# A minibinder against a PRISE-like Rossmann-fold protein

A proline sits on a surface loop of the target, a bacterial PRISE-like Rossmann-fold domain-containing protein. With an isoleucine and a second proline, it forms a nonpolar ridge beside an acidic helix. The binder is a helical protein of 84 residues. All structures and outcomes here are computed predictions, unverified by experiment.

Target sequence: MKQYVALIGGVSGTVGSALARELSLRKEWKVYGFSRKIPEIILDGVNYFQLDLNDREKCIEGLSKLVDITHVFYCGRATHAEQVLESAEENLRLLDNLLNGIELAALDLQHVHLVQGGKYYGVHIGEFPTPAFEEDSRAPIPNFNYDQQDYLVERSEKRKWSWTTSRPNTLLHFSPQIARNIVSTLGAYAAICRELGAELDFPGHPGAFTSVTQMTSIELLARGISWMTTEPLCQDQALNMTNTDVFRWNHLWPKIAESFNMPCGSVRPLKLEEVMSERSELWQKICKKYELKQTTLDQVANWGFADATLERYWDEILSHNKSRRLGFHDWDESESCFLDLLERYQESRIIPE

Starting binder: MSESEKKMVKKTYKIQKELWYKALKSVEEKGITDIDDAAIEVEKVKKELAKEQGYTDLQEFKEKFNIDALAKYFLNYLKIVWSR

Predicted starting complex, target first:
């Protein structure tokens, strides 16, 4: 009998897939994961099923046999997540359908985890107070993270289960099935620039090139979520999850250029979503020239995501003091992680060398 | 946090959301595309909402619900959306 039984919502996504991998390697965990479609790449130690959280009655039916779930991990979001302000109503409905369905089946549920991020602090809206601490007063903005957290906290007060939230920075990951990825997207950008004979210009805001920023390695986040959801000292709390270092694009950018044997260019703001929309034919030429895996550009890159990331001309610094005080000491080196991931994309023949 | 404080946090967030979406609707309906004009419109919406909420002193309303900070974030949001 396993000590813990996980139900991971959004198992096909960036966080959900990494968490499924992390927990499935641990002897104390039995792992269930769901998404609207079963991922192409699955893990032997994970029990996958299909579920659409939009349908309340199907949630009740689809979760009805999962009577041994001890931990729920919600890693999903509403379909239109690329908007600057994500719908609180849609995101709440998904979370409510999940919790309503699983609570009817799993009478001994111990914990509910909600994945958040830097958007909790307003990173997507503009300059915000930094370092950001988990106990800071909320930014005075509409924010679906606030609606979900208030809902989660209020529901937990009427139940025996505890809650946590995790708040990572921009995620560093190798995920060939997920185009919403700053590493693969900038790798594709670099490859296209090189094929056109251009220098590797920084395509974002000049202030983004020089501001201080942070990232979170996906493996660190998965270990952090595993730790906080079984650590009694973390119960009923929110925790930032960072690599603990900082960097600037202007320091990393020349190293990215070196990875492609390109001259490092200058800051040249572009709307990548507009400029790159017409590069599908060029990408196919690159794939043939370098004998890459046959992909379409929208399978490798998300230009809107890169635009949003590189327009942030303000500092992004989340404090890791709370997780450190509570016993989590993992750290990573963000620039090295970025470059190692870029090399993995090259070695896997998704991005050219 | 006391029950009274929790209730005030929820009320504050509700008022802040109402102001934000009223301001956004007004800016869009009037076809406002200039940030200074948007700031003027936001000031009008602040006064309207304060009245709807029973406040006769606009400054009291603004301080209680952190309205000026909200307006700053709202204008930053417009700058981002309009730059895309």
């Amino acid at each position: 009998m396993k000590q813990y039984v996980a139900l991971i919502g959004g198992v096909s996504g960036t966080v959900g897939s990494a968490l499924a991998r992390e927990l499935s390697l641990r002897k104390e965990w039995k792992v269930y994961g769901f998404s609207r479609k079963i991922p192409e790449i699955i893990l032997d130690g994970v029990n996958y099923f299909q579920l659409d959280l939009n349908d309340r009655e199907k949630c009740i039916e689809g979760l009805s046999k999962l009577v041994d779930i001890t931990h729920v991990f919600y890693c999903g979001r509403a379909t239109h997540a690329e908007q600057v302000l994500e719908s609180a109503e849609e995101n709440l409905r998904l979370l409510d359908n999940l919790l309503n369905g699983i609570e009817l089946a799993a009478l001994d549920l111990q914990h509910v985890h909600l994945v958040q991020g830097g958007k909790y602090y307003g990173v997507h809206i503009g300059e915000f107070p930094t370092p950001a601490f988990e106990e800071d007063s909320r930014a005075p903005i509409p924010n679906f993270n606030y609606d979900q957290q208030d809902y989660l906290v209020e529901r937990s007060e009427k139940r025996k289960w505890s809650w946590t939230t995790s708040r990572p920075n921009t995620l560093l990951h190798f995920s060939p099935q997920i185009a919403r990825n700053i590493v693969s997207t900038l790798g594709a950008y670099a490859a296209i620039c090189r094929e056109l004979g251009a220098e590797l210009d920084f395509p974002g805001h000049p202030g983004a090139f020089t501001s201080v920023t942070q990232m979170t390695s996906i493996e660190l986040l998965a270990r952090g979520i595993s730790w906080m959801t079984t650590e009694p000292l973390c119960q009923d709390q929110a925790l930032n999850m960072t690599n603990t270092d900082v960097f600037r694009w202007n320091h990393l950018w020349p190293k990215i250029a070196e990875s492609f044997n390109m001259p490092c260019g200058s800051v040249r703001p572009l709307k990548l979503e507009e400029v790159m929309s017409e590069r599908s034919e060029l990408w196919q030429k690159i794939c043939k020239k370098y004998e890459l895996k046959q992909t379409t550009l929208d399978q490798v890159a998300n230009w809107g995501f890169a635009d949003a990331t590189l327009e942030r001309y303000w500092d992004e610094i989340l404090s890791h003091n709370k997780s450190r005080r509570l016993g989590f000491h993992d750290w990573d080196e963000s620039e090295s992680c970025f470059l190692d991931l870029l090399e993995r994309y090259q070695e896997s023949r998704i991005i050219p060398e | 946090m006391s029950e009274s404080e929790k209730k005030m946090v929820k009320k504050t967030y509700k008022i802040q959301k109402e102001l934000w979406y009223k301001a956004l609707k007004s800016v869009e309906e009037k076809g406002i595309t200039d940030i200074d004009d948007a700031a003027i419109e936001v000031e009008k919406v602040k006064k309207e909402l304060a009245k709807e909420q029973g406040y006769t002193d606009l400054q009291e309303f603004k301080e209680k619900f952190n309205i000026d900070a909200l307006a700053k974030y709202f204008l930053n949001y417009l700058k981002i959306v309009w730059s895309r």

The ridge is the target's P140, I141 and P142, and the acidic helix carries D147, D150, E154 and E157. The binder meets the site with its first and fourth helices. Each candidate is made from the incumbent, the best design so far, and compared with it.

## Y13->Q

The Y13->Q candidate is predicted to bind far worse than the incumbent. In the binder's first helix, Y13 lies against the target's Y146 and D147 and hydrogen-bonds to D147 and the backbone of N143. Glutamine trades all this for a hydrogen bond to the target's R138, and the binder's Y77 also loses touch with the target's I125. A smaller, polar side chain probably covers this surface poorly.

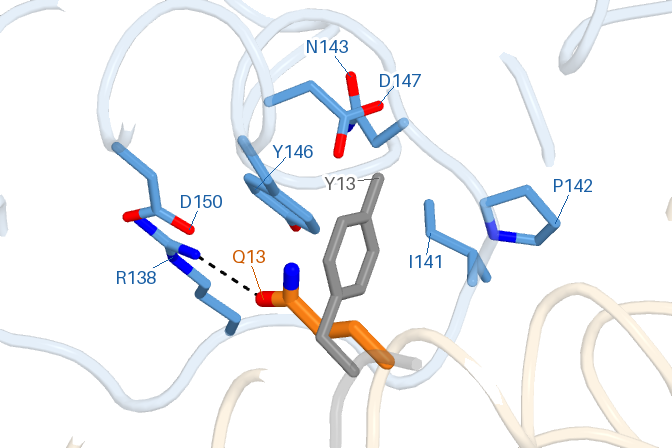
Y13->Q near the target's R138, N143, Y146 and D147, with the old side chain gray, the new one orange and target residues blue. Only one of the repeated predictions is pictured each time, with dashes for its possible hydrogen bonds; some don't hold up in repeat predictions, and the text doesn't count them.

## R84->Y

The predicted effect of R84->Y on binding is about neutral. R84, the binder's last residue, forms a salt bridge with the target's E311. Tyrosine instead rests against the target's K271 and hydrogen-bonds to it through the backbone. Either the new contacts compensate or the salt bridge is worth little. The incumbent stays.

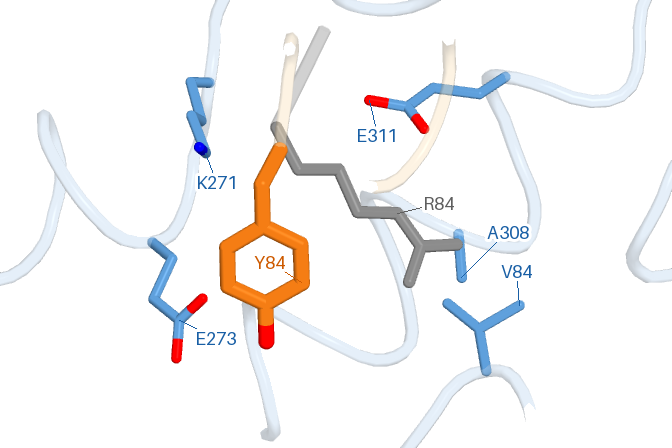
R84->Y with the target's K271 and E311.

## L70->M

The computed affinity conferred by L70->M roughly equals the incumbent's. Both side chains reach from the binder's fourth helix to the target's P140. They are similar in size and both nonpolar, which suits a proline ring. Leucine is retained.

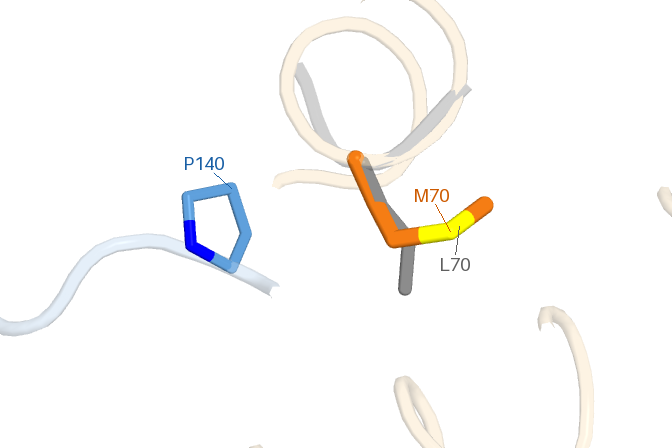
L70->M beside the target's P140.

## V9->I + R84->G

Computed for V9->I + R84->G: essentially unaltered binding. In the binder's first helix, V9 only grazes the target's R138, whereas isoleucine settles against it. Glycine gives up the salt bridge to the target's E311 and makes a backbone hydrogen bond to K271. The changes could offset each other, but the binder's terminal arginine again looks dispensable. Neither is kept.

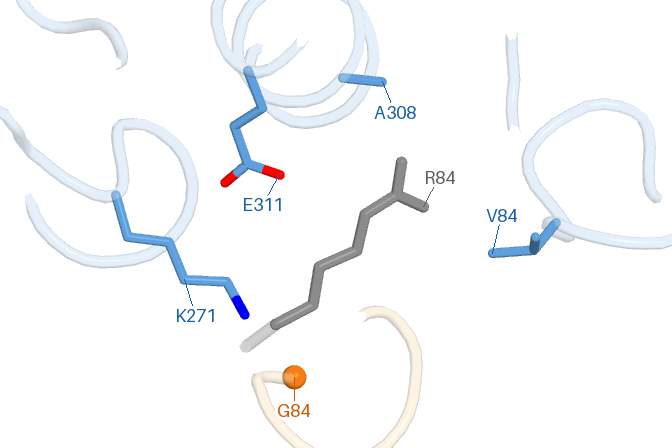
R84->G with the target's K271 and E311.

## Y73->H + I80->V

Predicted binding by Y73->H + I80->V trails the incumbent's by a wide margin. Both positions lie in the binder's fourth helix. Histidine still touches the target's I125, P140 and I141, as tyrosine does, but with a smaller, more polar ring. Valine loses the hold that isoleucine has on the target's I125, and the binder's Y77 loses that contact too. Thinner coverage of this nonpolar patch is a plausible cause, though neither change is tested alone.

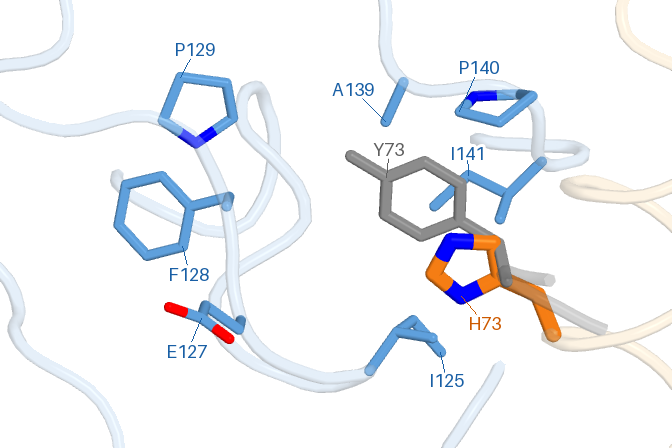
Y73->H among the target's I125, P140 and I141.

## Y13->L + Y77->R

In silico, the affinity of Y13->L + Y77->R falls far below the incumbent's. The binder loses both Y13, with its hydrogen bonds and packing around the target's D147, and Y77, which lies in the fourth helix against the target's V84, L85 and I125. The candidate has no reliable placement on the target, so its contacts cannot show which change does the harm.

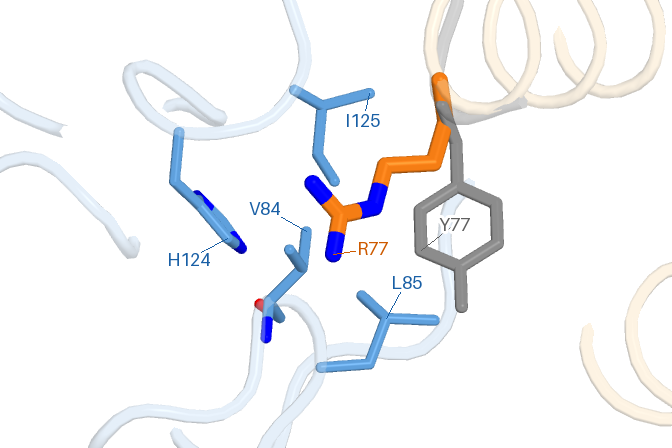
Y77->R laid onto the earlier design's pose, near the target's V84, L85 and I125.

## Y77->R

With Y77->R alone, the design is predicted to bind far worse. Arginine touches the target's I125, hydrogen-bonds to the backbone of H124 and pairs with E311, but leaves V84 and L85. The binder shifts: its Y73 and I80 come off the target's I125, and its S83 loses a backbone hydrogen bond to the target's K271. The new polar contacts apparently cannot replace a broad ring lying on aliphatic side chains. This change alone could account for the preceding result.

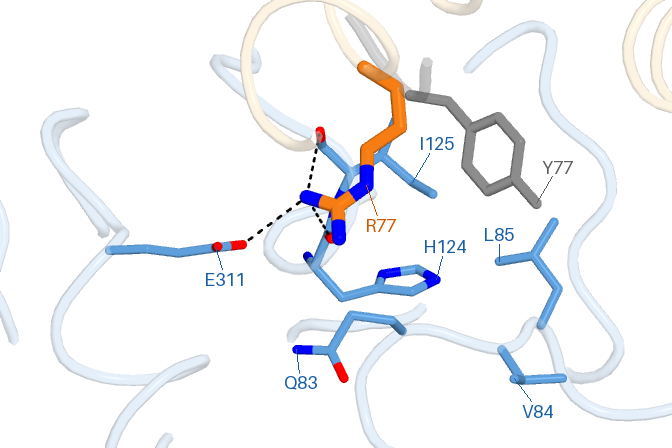
Y77->R with the target's V84, L85, H124, I125 and E311.

## Y21->L + Y77->I

The modelled effect of Y21->L + Y77->I on binding is strongly detrimental. In the incumbent, Y21 of the first helix rests on the target's P142, while Y77 covers the patch around the target's V84. With both rings gone, no dependable binding arrangement emerges. The replacements are nonpolar, so shape or reach may matter at one or both positions.

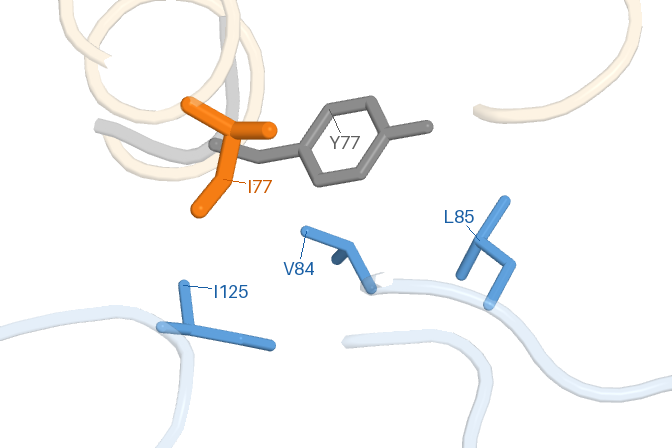
Y77->I near the target's V84, L85 and I125.

## N66->Y + V81->I

The predicted affinity conferred by N66->Y + V81->I is far below the incumbent's. The binder's N66, in a loop, just brushes the target's P140, and its V81, in the fourth helix, just brushes the target's V84. The candidate cannot be placed with confidence. Both replacements are larger and might crowd the interface, but such faint original contacts do not explain the loss.

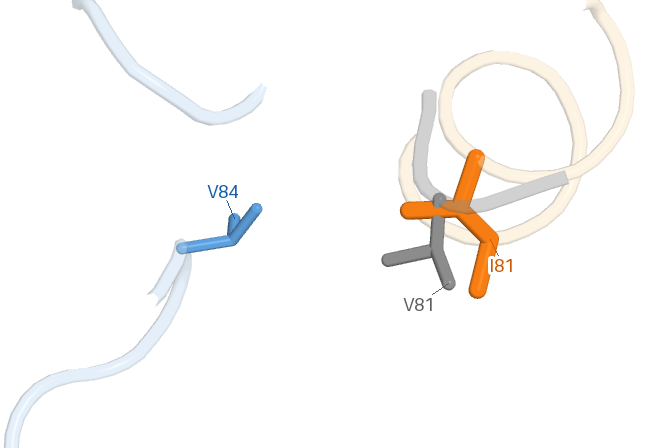
V81->I laid onto the earlier design's pose, beside the target's V84.

## V9->Q

Computed for V9->Q: tighter binding. Glutamine lies against the target's R138, which valine scarcely reaches. Its length and uncharged polar tip may suit an arginine neighbour. Isoleucine also makes this contact, with no net gain when paired with R84->G, so contact alone may not be the whole explanation. This candidate becomes the incumbent.

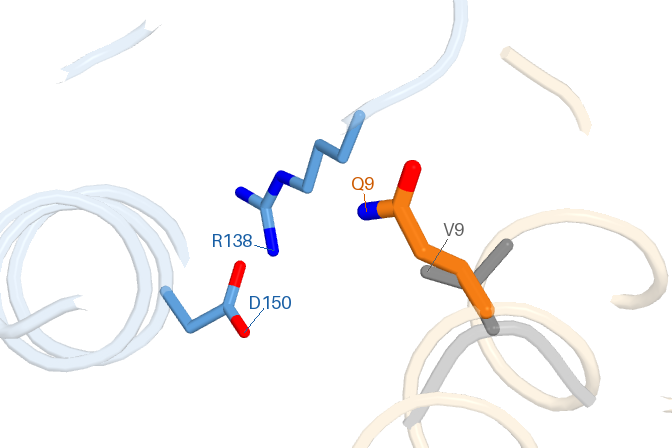
V9->Q with the target's R138 and D150.

## Q16->V + K46->A

Predicted binding by Q16->V + K46->A surpasses the incumbent's. In the binder's first helix, Q16 touches the target's P140, whereas valine touches both P140 and I141. The binder's A69 also comes to rest on that proline. Position 46, in the binder's second helix, has no lasting target contact before or after. A compact nonpolar group on the ridge is an attractive explanation, but the changes are not separated. Both are carried forward with Q9.

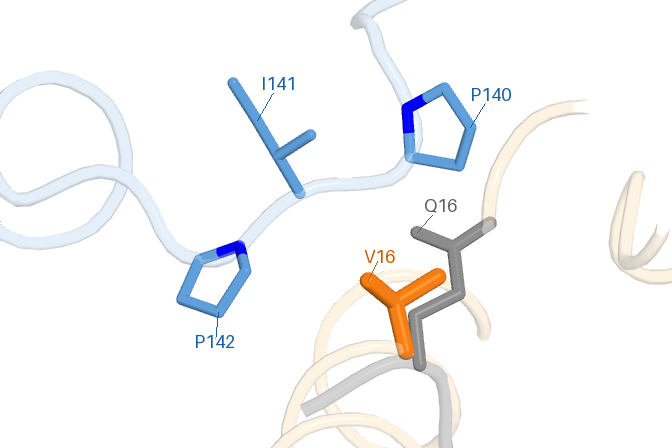
Q16->V against the target's P140, I141 and P142.

## E3->I + Y13->L

In silico, the affinity of E3->I + Y13->L is on par with the incumbent's. Isoleucine removes a negative charge near the target's E157, at the start of the binder's first helix, and makes no stable contact itself. Leucine stays against the target's Y146 and D147 but gives up tyrosine's hydrogen bonds and its contact with P142. The binder's K6 and N66 gain contacts with the target's V153 and P140, respectively.

Nonpolar packing at binder position 13 may therefore matter more than hydrogen bonding, although relief of charge repulsion could mask a loss. Neither change is kept.

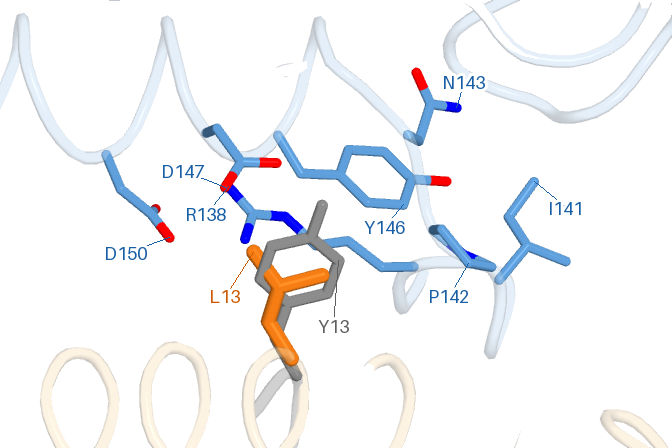
Y13->L near the target's P142, N143, Y146 and D147.

## N66->M + A69->V

The N66->M + A69->V candidate is expected to bind about as well as the incumbent. Methionine reaches the target's P140, which asparagine only skims, and valine keeps alanine's contact with it from the fourth helix. The proline is already well surrounded, so extra bulk may add little. The incumbent stays.

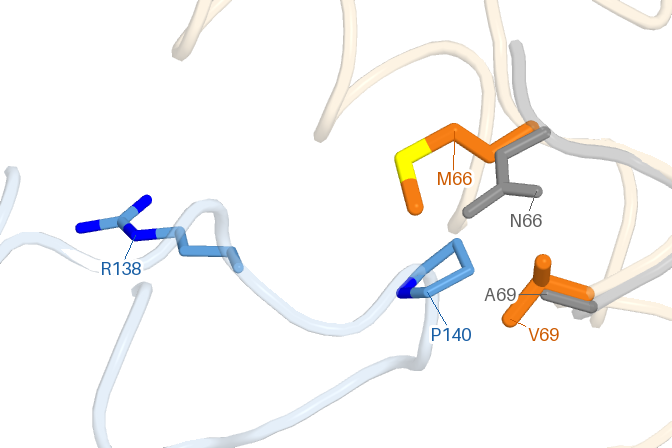
N66->M + A69->V near the target's R138 and P140.

## Y13->R

The predicted effect of Y13->R on binding is detrimental. Arginine lies along the target's Y146, D147 and D150 and forms salt bridges with the aspartates, while the binder's N66 gains contact with the target's P140. However, tyrosine's contact with the target's P142 and its hydrogen bond to N143 disappear, and the new charge sits close to the target's R138. Taken with glutamine and leucine, this suggests a preference for a largely nonpolar side chain despite the acids nearby. Tyrosine stays.

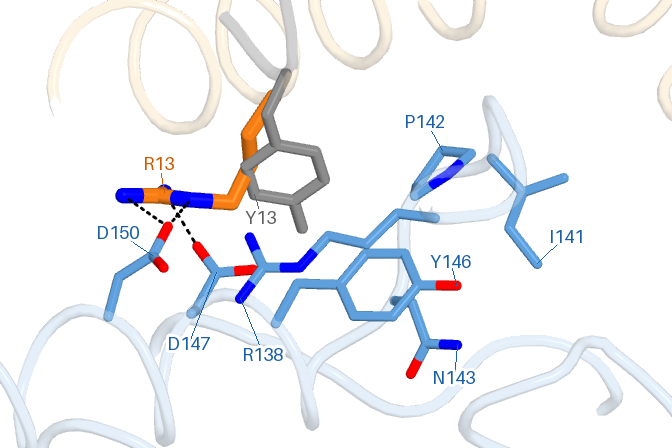
Y13->R among the target's R138, Y146, D147 and D150.

## K17->R + Y77->R

The computed affinity conferred by K17->R + Y77->R falls far short of the incumbent's. In the first helix, the binder's K17 lies on the target's P142 and pairs with D147, while its Y77 covers the target's V84 and L85. The candidate finds no trustworthy position on the target. Y77->R is highly damaging by itself in the starting design, so this result says little about K17->R.

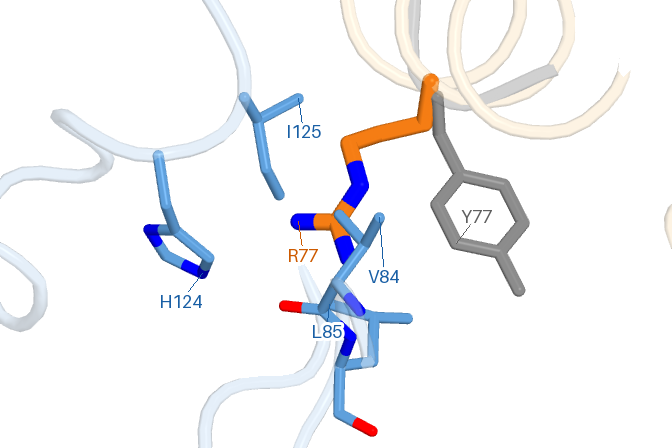
Y77->R laid onto the earlier design's pose, with the target's V84, L85, H124 and I125.

## The final design

The best design overall carries V9->Q + Q16->V + K46->A. It is predicted to bind far better than the starting design, and its interface is modelled with confidence.

Final binder: MSESEKKMQKKTYKIVKELWYKALKSVEEKGITDIDDAAIEVEKVAKELAKEQGYTDLQEFKEKFNIDALAKYFLNYLKIVWSR

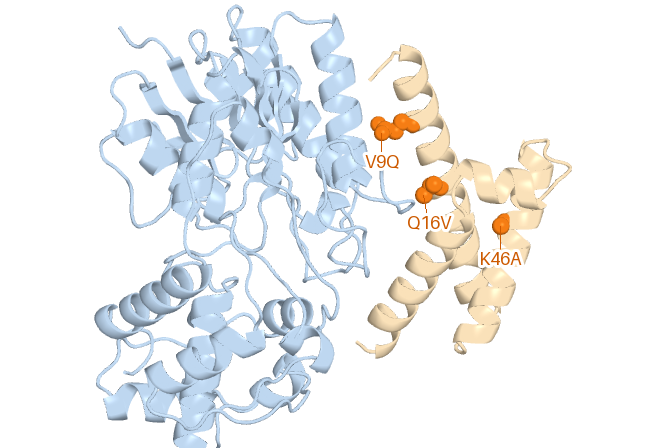
The final complex, with the target pale blue, the binder pale orange and side chains that differ from the start as orange spheres.

## What the target wants

The predictions favor nonpolar coverage of the target's P140–P142 ridge, supplied by the binder's V16, W20, Y21, A69, L70 and Y73. They also favor keeping Y77 on the target's V84 and L85, and Y73 and I80 on its I125. Every candidate that replaces the binder's Y77 fares far worse.

Binder position 13 suits tyrosine, or possibly leucine, against the target's Y146 and D147, and position 9 suits glutamine beside the target's R138. The binder's K6, K10 and K17 pair with the target's E157, E154 and D147, though none is tested alone. Binder position 84 appears tolerant, and position 70 accepts methionine.

The predictions argue against glutamine or arginine at binder position 13, arginine at 77, and shrinking 73 and 80 together. The paired changes Y21->L + Y77->I and N66->Y + V81->I are also disfavored. At positions 13 and 77, a new salt bridge is predicted to be a poor exchange for a well-seated tyrosine.